Q: The target is an MTH1187 family thiamine-binding protein from a candidate division Zixibacteria bacterium.

Target sequence: MLIEFSTYPIGESSSLSKAVSEVIDIIDRSGLSYKTHAMGTVVEGEWDELMQLIRTCHFHLRDKFDRVATRIVIDDRRDAVNRLEGKLDTIEKRLGRQIRK

Starting antibody Fv, numbered sequentially along each chain: VH: EVQLVQSGPELKKPGASVKVSCKASGYTFTSSLMNWVRQAPGQGLEWMGWIRVGRGKPTYADDFKGRFVFSLDTSVSTAYLQISSLKAEDTAVYYCERNPFLSNWGQGTLVTVSS VL: DIQVTQSPSSLSASVGDRVTITCITSTDNIYLLNWYQQKPGKVPKLLISGTTYLQPGVPSRFSGSGSGTDFTLTISSLQPEDVATYYCLQFTKTGDTFGQGTKVEIK

Co-folded model of the target and the binder:
């Protein structure tokens, strides 16, 4: 299962980069396969571990900030594995060339 | 179903080495980390550190930097704990544990160090 | 590094009693706090993750609470099968630390 999520404090300009870096650190320490991009982080895992990761990140910030926004997109496909790399490889196969990752 | 199956008990003399294995099944081994936990007889649990499956260097708790080495063989979905220069105080049960979000524990491996 | 003080170290209570076990962390900058149960001769079992999230199959008499540096595991009505040693685990940026454990017995 793939999720893309982001979590960040609302109304905090000076603390935003620190807050986002702590969230990424929690994701990194979970040991789950992930890729971070400008709009959030894509993580691969099973439902319960992904939901617990999101919960952990959200409440870590909520403990420090009065208002936290969290967005979650879930891409769940039966019998799919290694989707972080497979999605890009499928596109390259159709295009017949490598694309910038 | 997730299973972590550890190697059998070891009886060693001081100064020897031991390698404990932890074979994983029932999940994507390359998408998680493996923790190692020690429990000396009659004592509490001690976190030893972790190794990320798929990337990164091992992380060791301060008391386990030196003689303790974590490694992986992804071709057989197995994590290893190697202890060199064994001491009597290394006598303990050694557990592998998956990740802190969905805990799955190995059955433990008793390592006994005696002369 | 970071210390976790678990209390009490042992307790004895009657069936049906409310039991409370506490963990006090040396820092309020923790990512996760877990509670584990280890029955005599058995491997440890995760009861509660993330301070309050009860694991599947764990009886509802178990609950967790706390924030900052103070964390609590509660057994609302102690049962004979709850005889075990209970551990908290603090998960931080630099590593994990178990509490010393609390041995729970029936008197």
């Amino acid at each position: 299962m793939l999720i893309e999520f982001s979590t960040y404090p609302i109304g905090e300009s000076s603390s935003l980069s620190k807050a986002v870096s702590e969230v990424i650190d929690i994701i990194d320490r979970s040991g789950l396969s992930y890729k971070t991009h400008a709009m959030g982080t894509v993580v691969e895992g099973e439902w319960d571990e992904l939901m617990q990761l999101i919960r952990t990140c959200h409440f870590h910030l909520r403990d420090k900030f009065d208002r936290v926004a969290t967005r979650i997109v879930i891409d769940d496909r039966r019998d799919a594995v290694n989707r972080l790399e497979g999605k890009l490889d499928t596109i390259e196969k159709r295009l017949g060339r490598q694309i910038r990752k | 179903e997730v299973q972590l199956v550890q190697s059998g008990p070891e009886l060693k003399k001081p100064g020897a080495s031991v390698k404990v294995s932890c074979k994983a099944s029932g999940y994507t081994f390359t998408s998680s980390l493996m923790n190692w936990v020690r429990q000396a007889p009659g004592q509490g649990l001690e976190w030893m550190g972790w190794i990320r499956v798929g990337r990164g260097k091992p992380t060791y708790a301060d008391d386990f930097k030196g003689r303790f080495v974590f490694s992986l063989d992804t071709s057989v979905s197995t994590a290893y704990l190697q202890i060199s220069s064994l001491k009597a105080e290394d006598t303990a049960v050694y557990y592998c544990e998956r990740n802190p979000f969905l805990s799955n524990w190995g059955q433990g491996t008793l390592v006994t160090v005696s002369s | 590094d970071i210390q976790v003080t678990q209390s009490p170290s042992s307790l004895s209570a009657s069936v049906g009693d409310r039991v409370t076990i506490t963990c006090i962390t040396s820092t309020d900058n923790i990512y996760l706090l877990n509670w584990y149960q280890q029955k005599p001769g058995k491997v440890p079992k995760l009861l509660i993750s993330g301070t309050t999230y009860l694991q599947p199959g764990v009886p509802s008499r178990f609950s967790g609470s706390g924030s900052g540096t103070d964390f609590t595991l509660t057994i609302s009505s102690l049962q004979p099968e709850d005889v075990a040693t209970y551990y908290c685990l603090q998960f931080t940026k630099t590593g994990d630390t178990f509490g010393q454990g609390t041995k729970v017995e029936i008197k």

A: All structures and outcomes here are model predictions, and experiments might show otherwise.

Q: Do heavy S31N, heavy L33A and light Y53F enhance binding?

A: Yes, predicted binding improves, making this the current lead. In CDR-H1, Ser31 only grazes the target, whereas Asn31's longer amide side chain hydrogen-bonds to target Ser33 and the Glu44 backbone. Heavy Ala33 gives up packing on target Gly31, while light Phe53 settles against target Gln52 and Arg55. Their separate contributions are unclear.

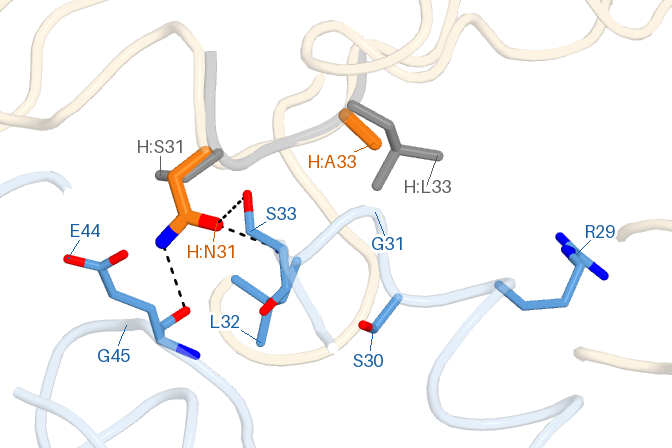
Heavy S31N and L33A near target Gly31, Ser33 and Glu44, with old side chains gray, new ones orange and target residues blue. In every panel, a dashed line is a polar contact in that particular model; the text follows the consensus of the predictions, so the two can differ.

Q: Is binding worse after heavy R55N, light Y31V and light G95Q?

A: No, it is predicted to be about the same, so the lead stays. Heavy Asn55 loses the salt bridge to target Asp28. Light Val31, in CDR-L1, cannot hydrogen-bond to target Asp25 but still packs on it and Ile26. Light Gln95 makes no lasting contact. New contacts from heavy Arg52 may compensate.

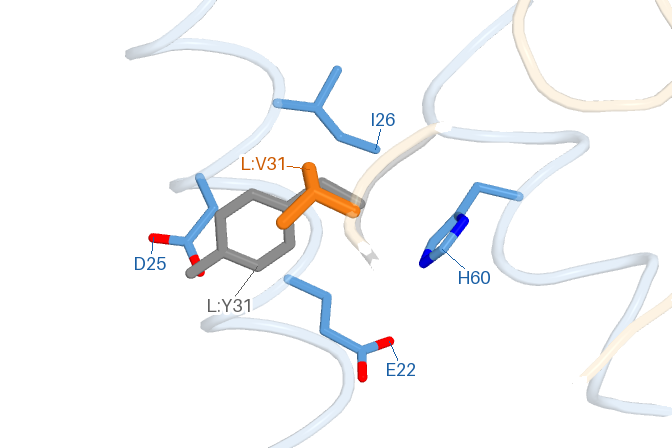
Light Y31V near target Asp25, Ile26 and His60, with the old binder overlaid on the new pose.

Q: Would ordering heavy S32H, heavy F101T and light G50N give me a better binder?

A: No, a far worse one is predicted. In CDR-H3, Phe101 covers target Ser30, Gln52, Leu53 and Thr56, while the small, polar Thr101 reaches only Gln52. Heavy His32 and light Asn50 gain hydrogen bonds to target Glu49 and Thr56, respectively, but heavy Asn31 loses two.

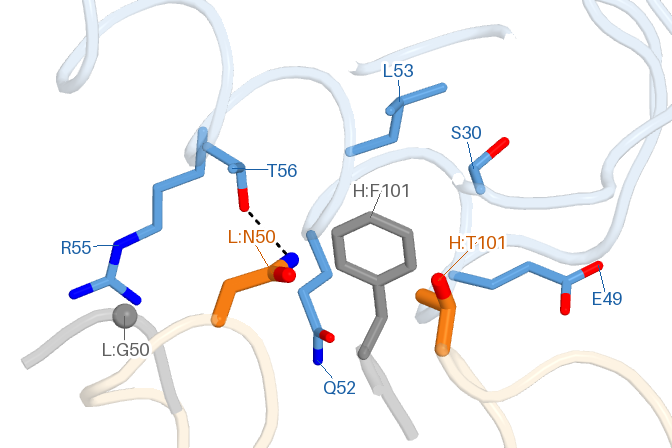
Heavy F101T and light G50N near target Gln52, Leu53 and Thr56.

Q: Do heavy T28Y, R98H and F101L enhance binding?

A: No, they reduce predicted binding. Tyr28 gains packing on target Val81, but Leu101 keeps only target Gln52 and Leu53. His98, shorter than arginine and mostly uncharged, loses the salt bridge to target Glu49, a plausible cost.

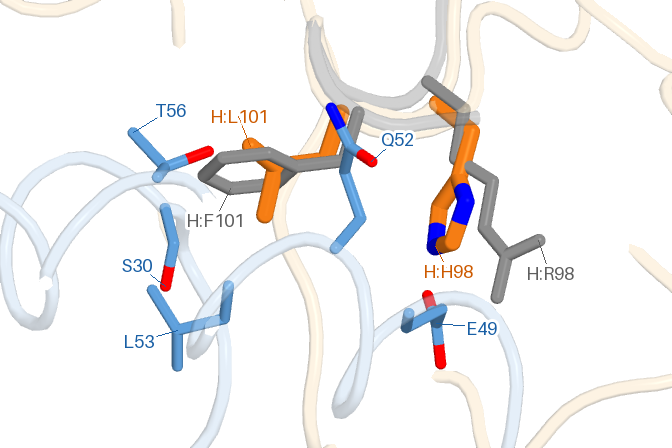
Heavy F101L and R98H near target Glu49, Gln52 and Leu53.

Q: Is binding worse after heavy F101P, heavy L102I and light F91L?

A: Yes, far worse in the predictions. Heavy Pro101 packs only on target Glu49 and Gln52, heavy Ile102 lets go of target Asp48, and light Leu91 leaves target Arg29. Heavy Asn31 again loses hydrogen bonds. No single change can be blamed.

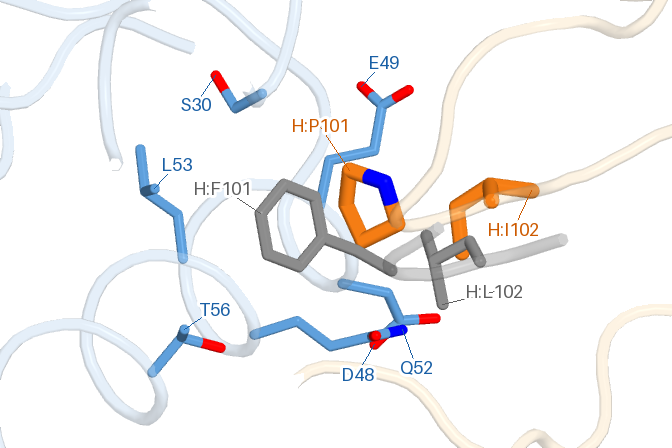
Heavy F101P and L102I near target Asp48, Glu49 and Gln52.

Q: Would ordering heavy N31D, light Y31I and light L32F give me a better binder?

A: No, an equivalent one is expected, so the lead stays. Heavy Asp31 keeps a backbone bond to target Ser33 but puts a negative charge beside target Glu44. Light Ile31 and Phe32 both pack on target Ile26, perhaps offsetting that repulsion.

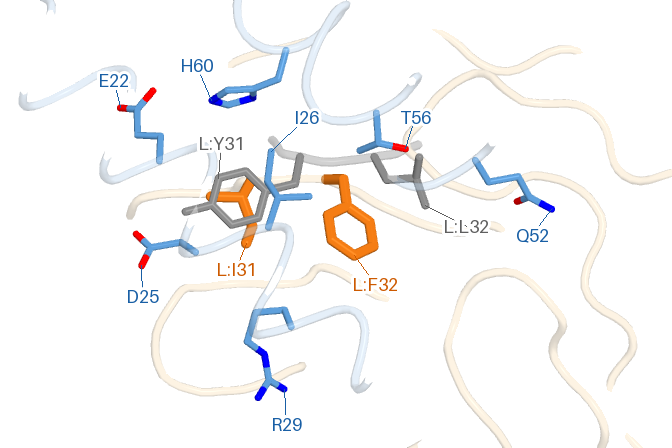
Light Y31I and L32F near target Asp25, Ile26 and Thr56.

Q: Do heavy R52N, heavy P100L and light Q55E enhance binding?

A: Yes, predicted binding improves, and this becomes the current lead. The contacts hardly explain it: heavy Asn52 gives up arginine's salt bridge to target Asp28, heavy Leu100 has no stable contact, and light Glu55 only brushes target Gln52. Elsewhere, light Tyr31 gains packing on target Glu22, and light Ser49 hydrogen-bonds to target Arg55.

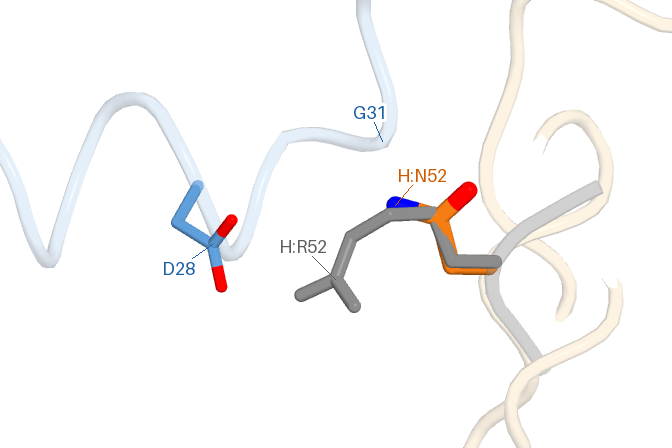
Heavy R52N near target Asp28 and Gly31.

Q: Is binding worse after heavy N52T, light I30Y and light Y31F?

A: Yes, it is predicted to be far worse. Light Tyr30 takes over target Glu22 and Asp25, while light Phe31 moves to target Phe59 and His60, leaving Ile26. Adjacent rings may crowd this helical surface. Heavy Thr52 packs on target Gly31, but heavy Asn31 loses its bonds to target Ser33.

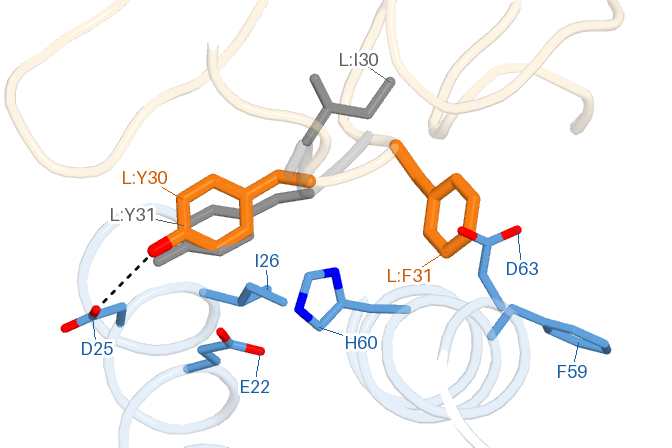
Light Y31F and I30Y near target Asp25, Ile26, Phe59 and His60.

Q: Would ordering heavy N52L and light D96K give me a better binder?

A: No, a far worse one is expected. In CDR-L3, Lys96 replaces the acid paired with target Arg29 with a like charge. The salt bridge disappears and the pose shifts, plausibly as a result. Heavy Leu52 only skims target Glu46.

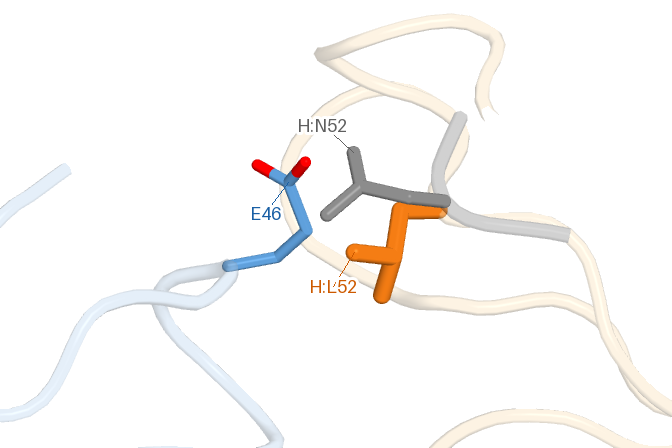
Heavy N52L near target Glu46, with the old binder overlaid on the new pose.

Q: Do heavy F101P, light L32P and light F53V enhance binding?

A: No, they greatly reduce predicted binding. Light Val53 still packs on target Arg55, but heavy Pro101 and light Pro32 both abandon target Thr56. Proline may also distort CDR-L1, since light Asn29 and Tyr31 lose contacts too.

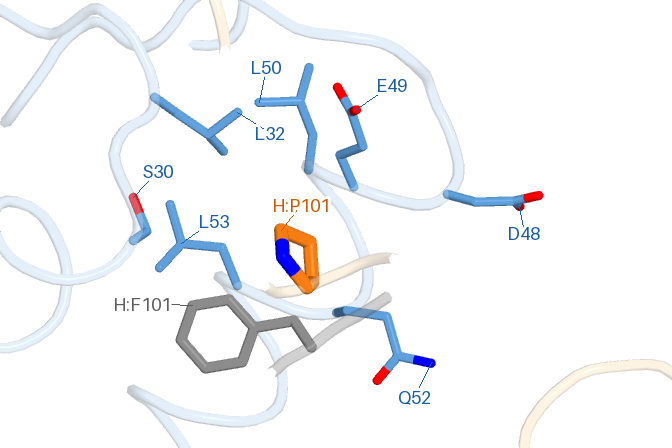
Heavy F101P near target Glu49, Gln52 and Leu53.

Q: Is binding worse after heavy N31I and light F91D?

A: Yes, the predicted drop is large. Heavy Ile31 packs on target Ser33 and Glu44, but its side chain cannot hydrogen-bond. Light Asp91 trades packing on target Arg29 for a salt bridge, though crowding a second acid near light Asp96 may be costly.

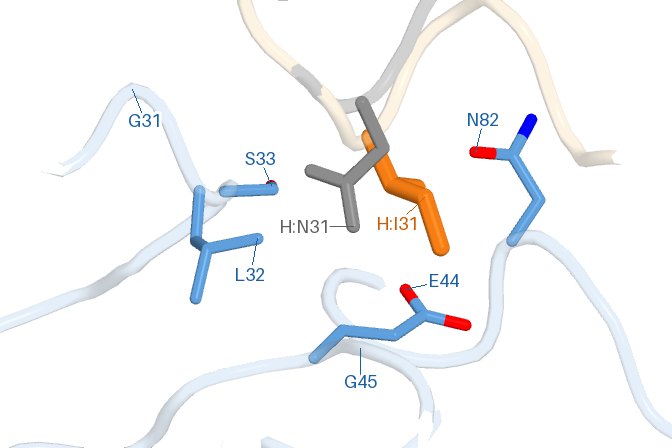
Heavy N31I near target Ser33 and Glu44.

Q: Would ordering heavy N31Y, light I30M and light F91H give me a better binder?

A: No, a far worse one is predicted. Heavy Tyr31 lies on target Glu44, Gly45 and Glu46 without asparagine's hydrogen bonds, suggesting that bulk is a poor substitute. Light Met30 loses the backbone bond to target His60, and light His91 scarcely reaches target Arg29.

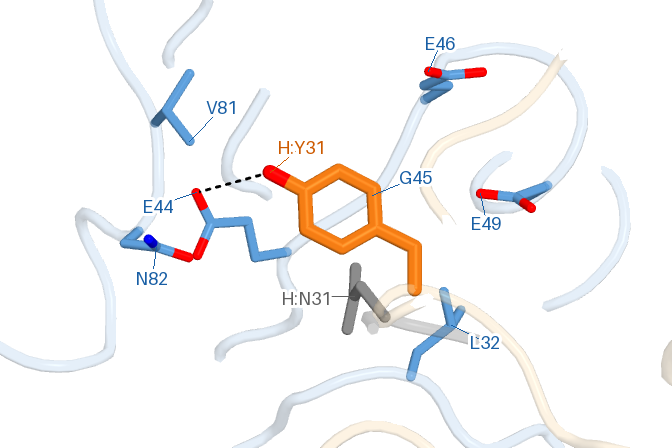
Heavy N31Y near target Glu44, Gly45 and Glu46.

Q: Do heavy T28V, S32R and L102F enhance binding?

A: No, they reduce predicted binding. Arg32 forms a salt bridge with target Glu49, but heavy Arg98 loses its own, so the two may compete. Val28 has no lasting contact, and Phe102 covers target Asp48, Glu49 and Gln52, as leucine does.

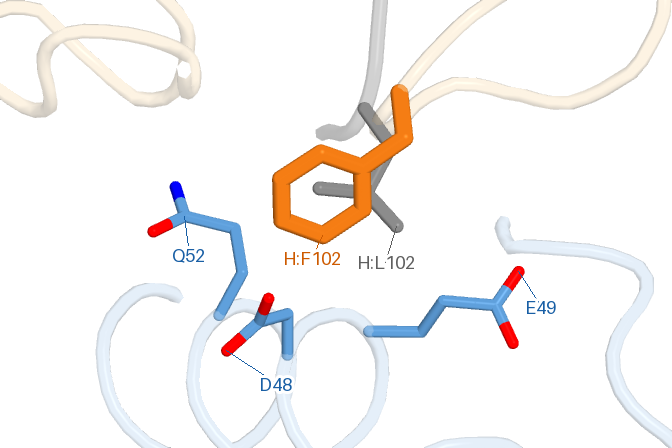
Heavy L102F near target Asp48, Glu49 and Gln52.

Q: Is binding worse after heavy L102F and light F91L?

A: No, predicted binding is about the same, and the lead stays. Heavy Phe102 again matches leucine's contacts, which points to the other changes for the previous step's loss. Light Leu91 leaves target Arg29, so that packing seems dispensable.

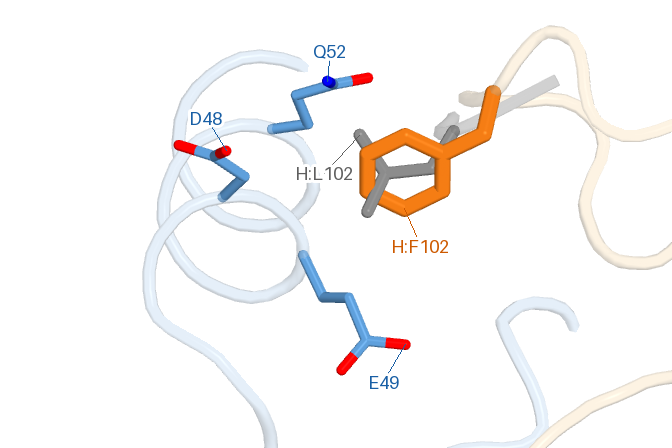
Heavy L102F beside target Asp48, Glu49 and Gln52.

Q: Would ordering light F53L and D96R give me a better binder?

A: No, a worse one is expected. Leu53 keeps target Arg55 and adds target Phe59. Arg96 bonds to the target backbone at Arg29 and Ser30, but as with lysine, the salt bridge goes and the pose shifts, suggesting that the negative charge matters.

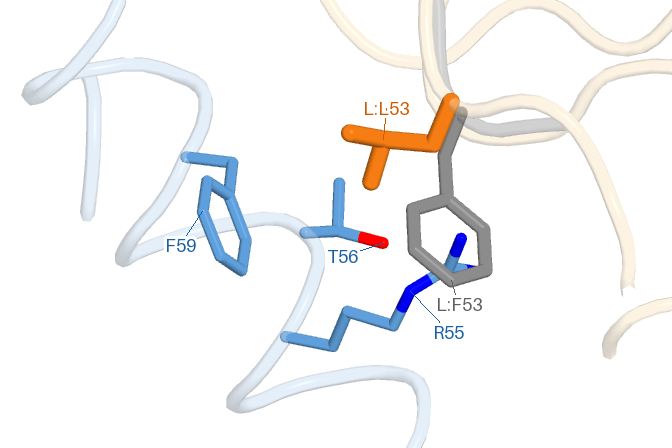
Light F53L near target Arg55 and Phe59, with the old binder overlaid on the new pose.

Q: Do heavy F101P and light Y31L enhance binding?

A: Yes, predicted binding improves, making this the current lead. Heavy Pro101 gives up target Ser30 and Thr56 but packs on Leu32, Glu49, Gln52 and Leu53. Light Leu31 loses tyrosine's bond to target Asp25 yet still packs on Glu22, Asp25 and Ile26. Heavy Leu100 now reaches target Ile26 and Arg29, perhaps using room left by the two rings. Given its two earlier losses, Pro101 seems to depend on the accompanying changes.

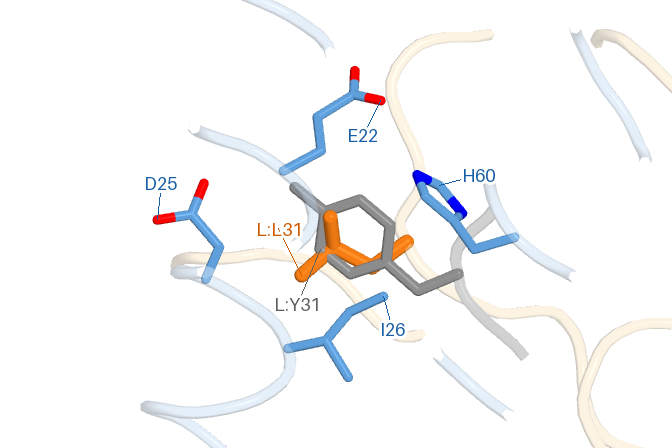
Light Y31L near target Glu22, Asp25, Ile26 and His60.

Q: Is binding worse after heavy L100K, light I30T and light T92K?

A: Yes, far worse in the predictions, and the pose is too uncertain to read contacts from. In the lead, heavy Leu100 packs on target Ile26, Arg29 and Ser30, and the light Thr92 backbone bonds to Arg29. Two lysines near that arginine may be repelled. Light Ile30 has little contact to lose.

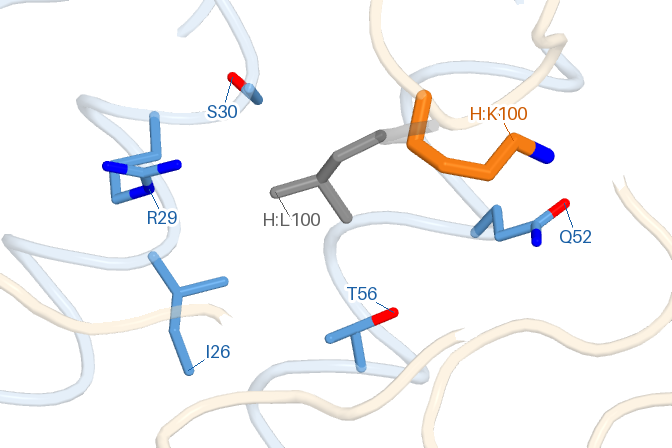
Heavy L100K near target Ile26, Arg29 and Ser30.

Q: Which design is best overall?

A: The one carrying heavy S31N, L33A, R52N, P100L and F101P with light Y31L, Y53F and Q55E. It is predicted to bind far better than the start, with a confidently modelled interface.

Its sequence: VH: EVQLVQSGPELKKPGASVKVSCKASGYTFTNSAMNWVRQAPGQGLEWMGWINVGRGKPTYADDFKGRFVFSLDTSVSTAYLQISSLKAEDTAVYYCERNLPLSNWGQGTLVTVSS VL: DIQVTQSPSSLSASVGDRVTITCITSTDNILLLNWYQQKPGKVPKLLISGTTFLEPGVPSRFSGSGSGTDFTLTISSLQPEDVATYYCLQFTKTGDTFGQGTKVEIK

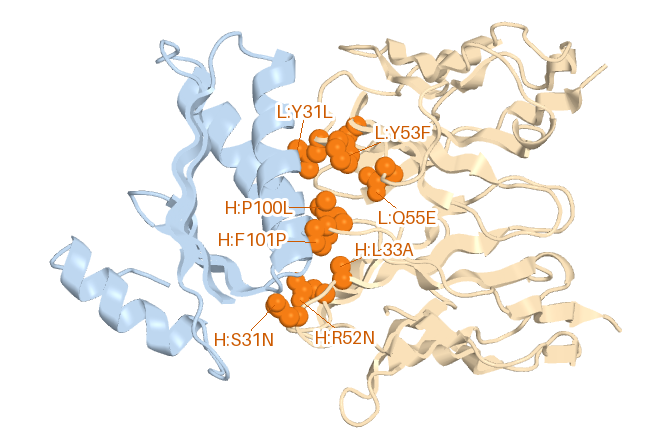
The whole final complex, with the target pale blue, the binder pale orange and side chains that differ from the start as orange spheres.

Q: What does this target want from a binder?

A: The predictions favor an acid at light 96 for target Arg29, arginine at heavy 98 for target Glu49, and asparagine at heavy 31 for the target backbone at Ser33 and Glu44, with a small serine at heavy 32.

They also favor nonpolar packing on the helices: heavy Leu100 on target Ile26 and Arg29, heavy Pro101 on target Leu32 and Leu53, and leucine or phenylalanine at heavy 102 on target Asp48 and Glu49. Light Leu31 covers target Ile26, light Leu32 covers target Thr56, and light Phe53 covers target Arg55.

They disfavor positive charges near target Arg29, bulky or nonpolar side chains at heavy 31, large ones at heavy 32 and proline at light 32. These preferences are inferred from combined changes, and a new salt bridge alone does not ensure better predicted binding.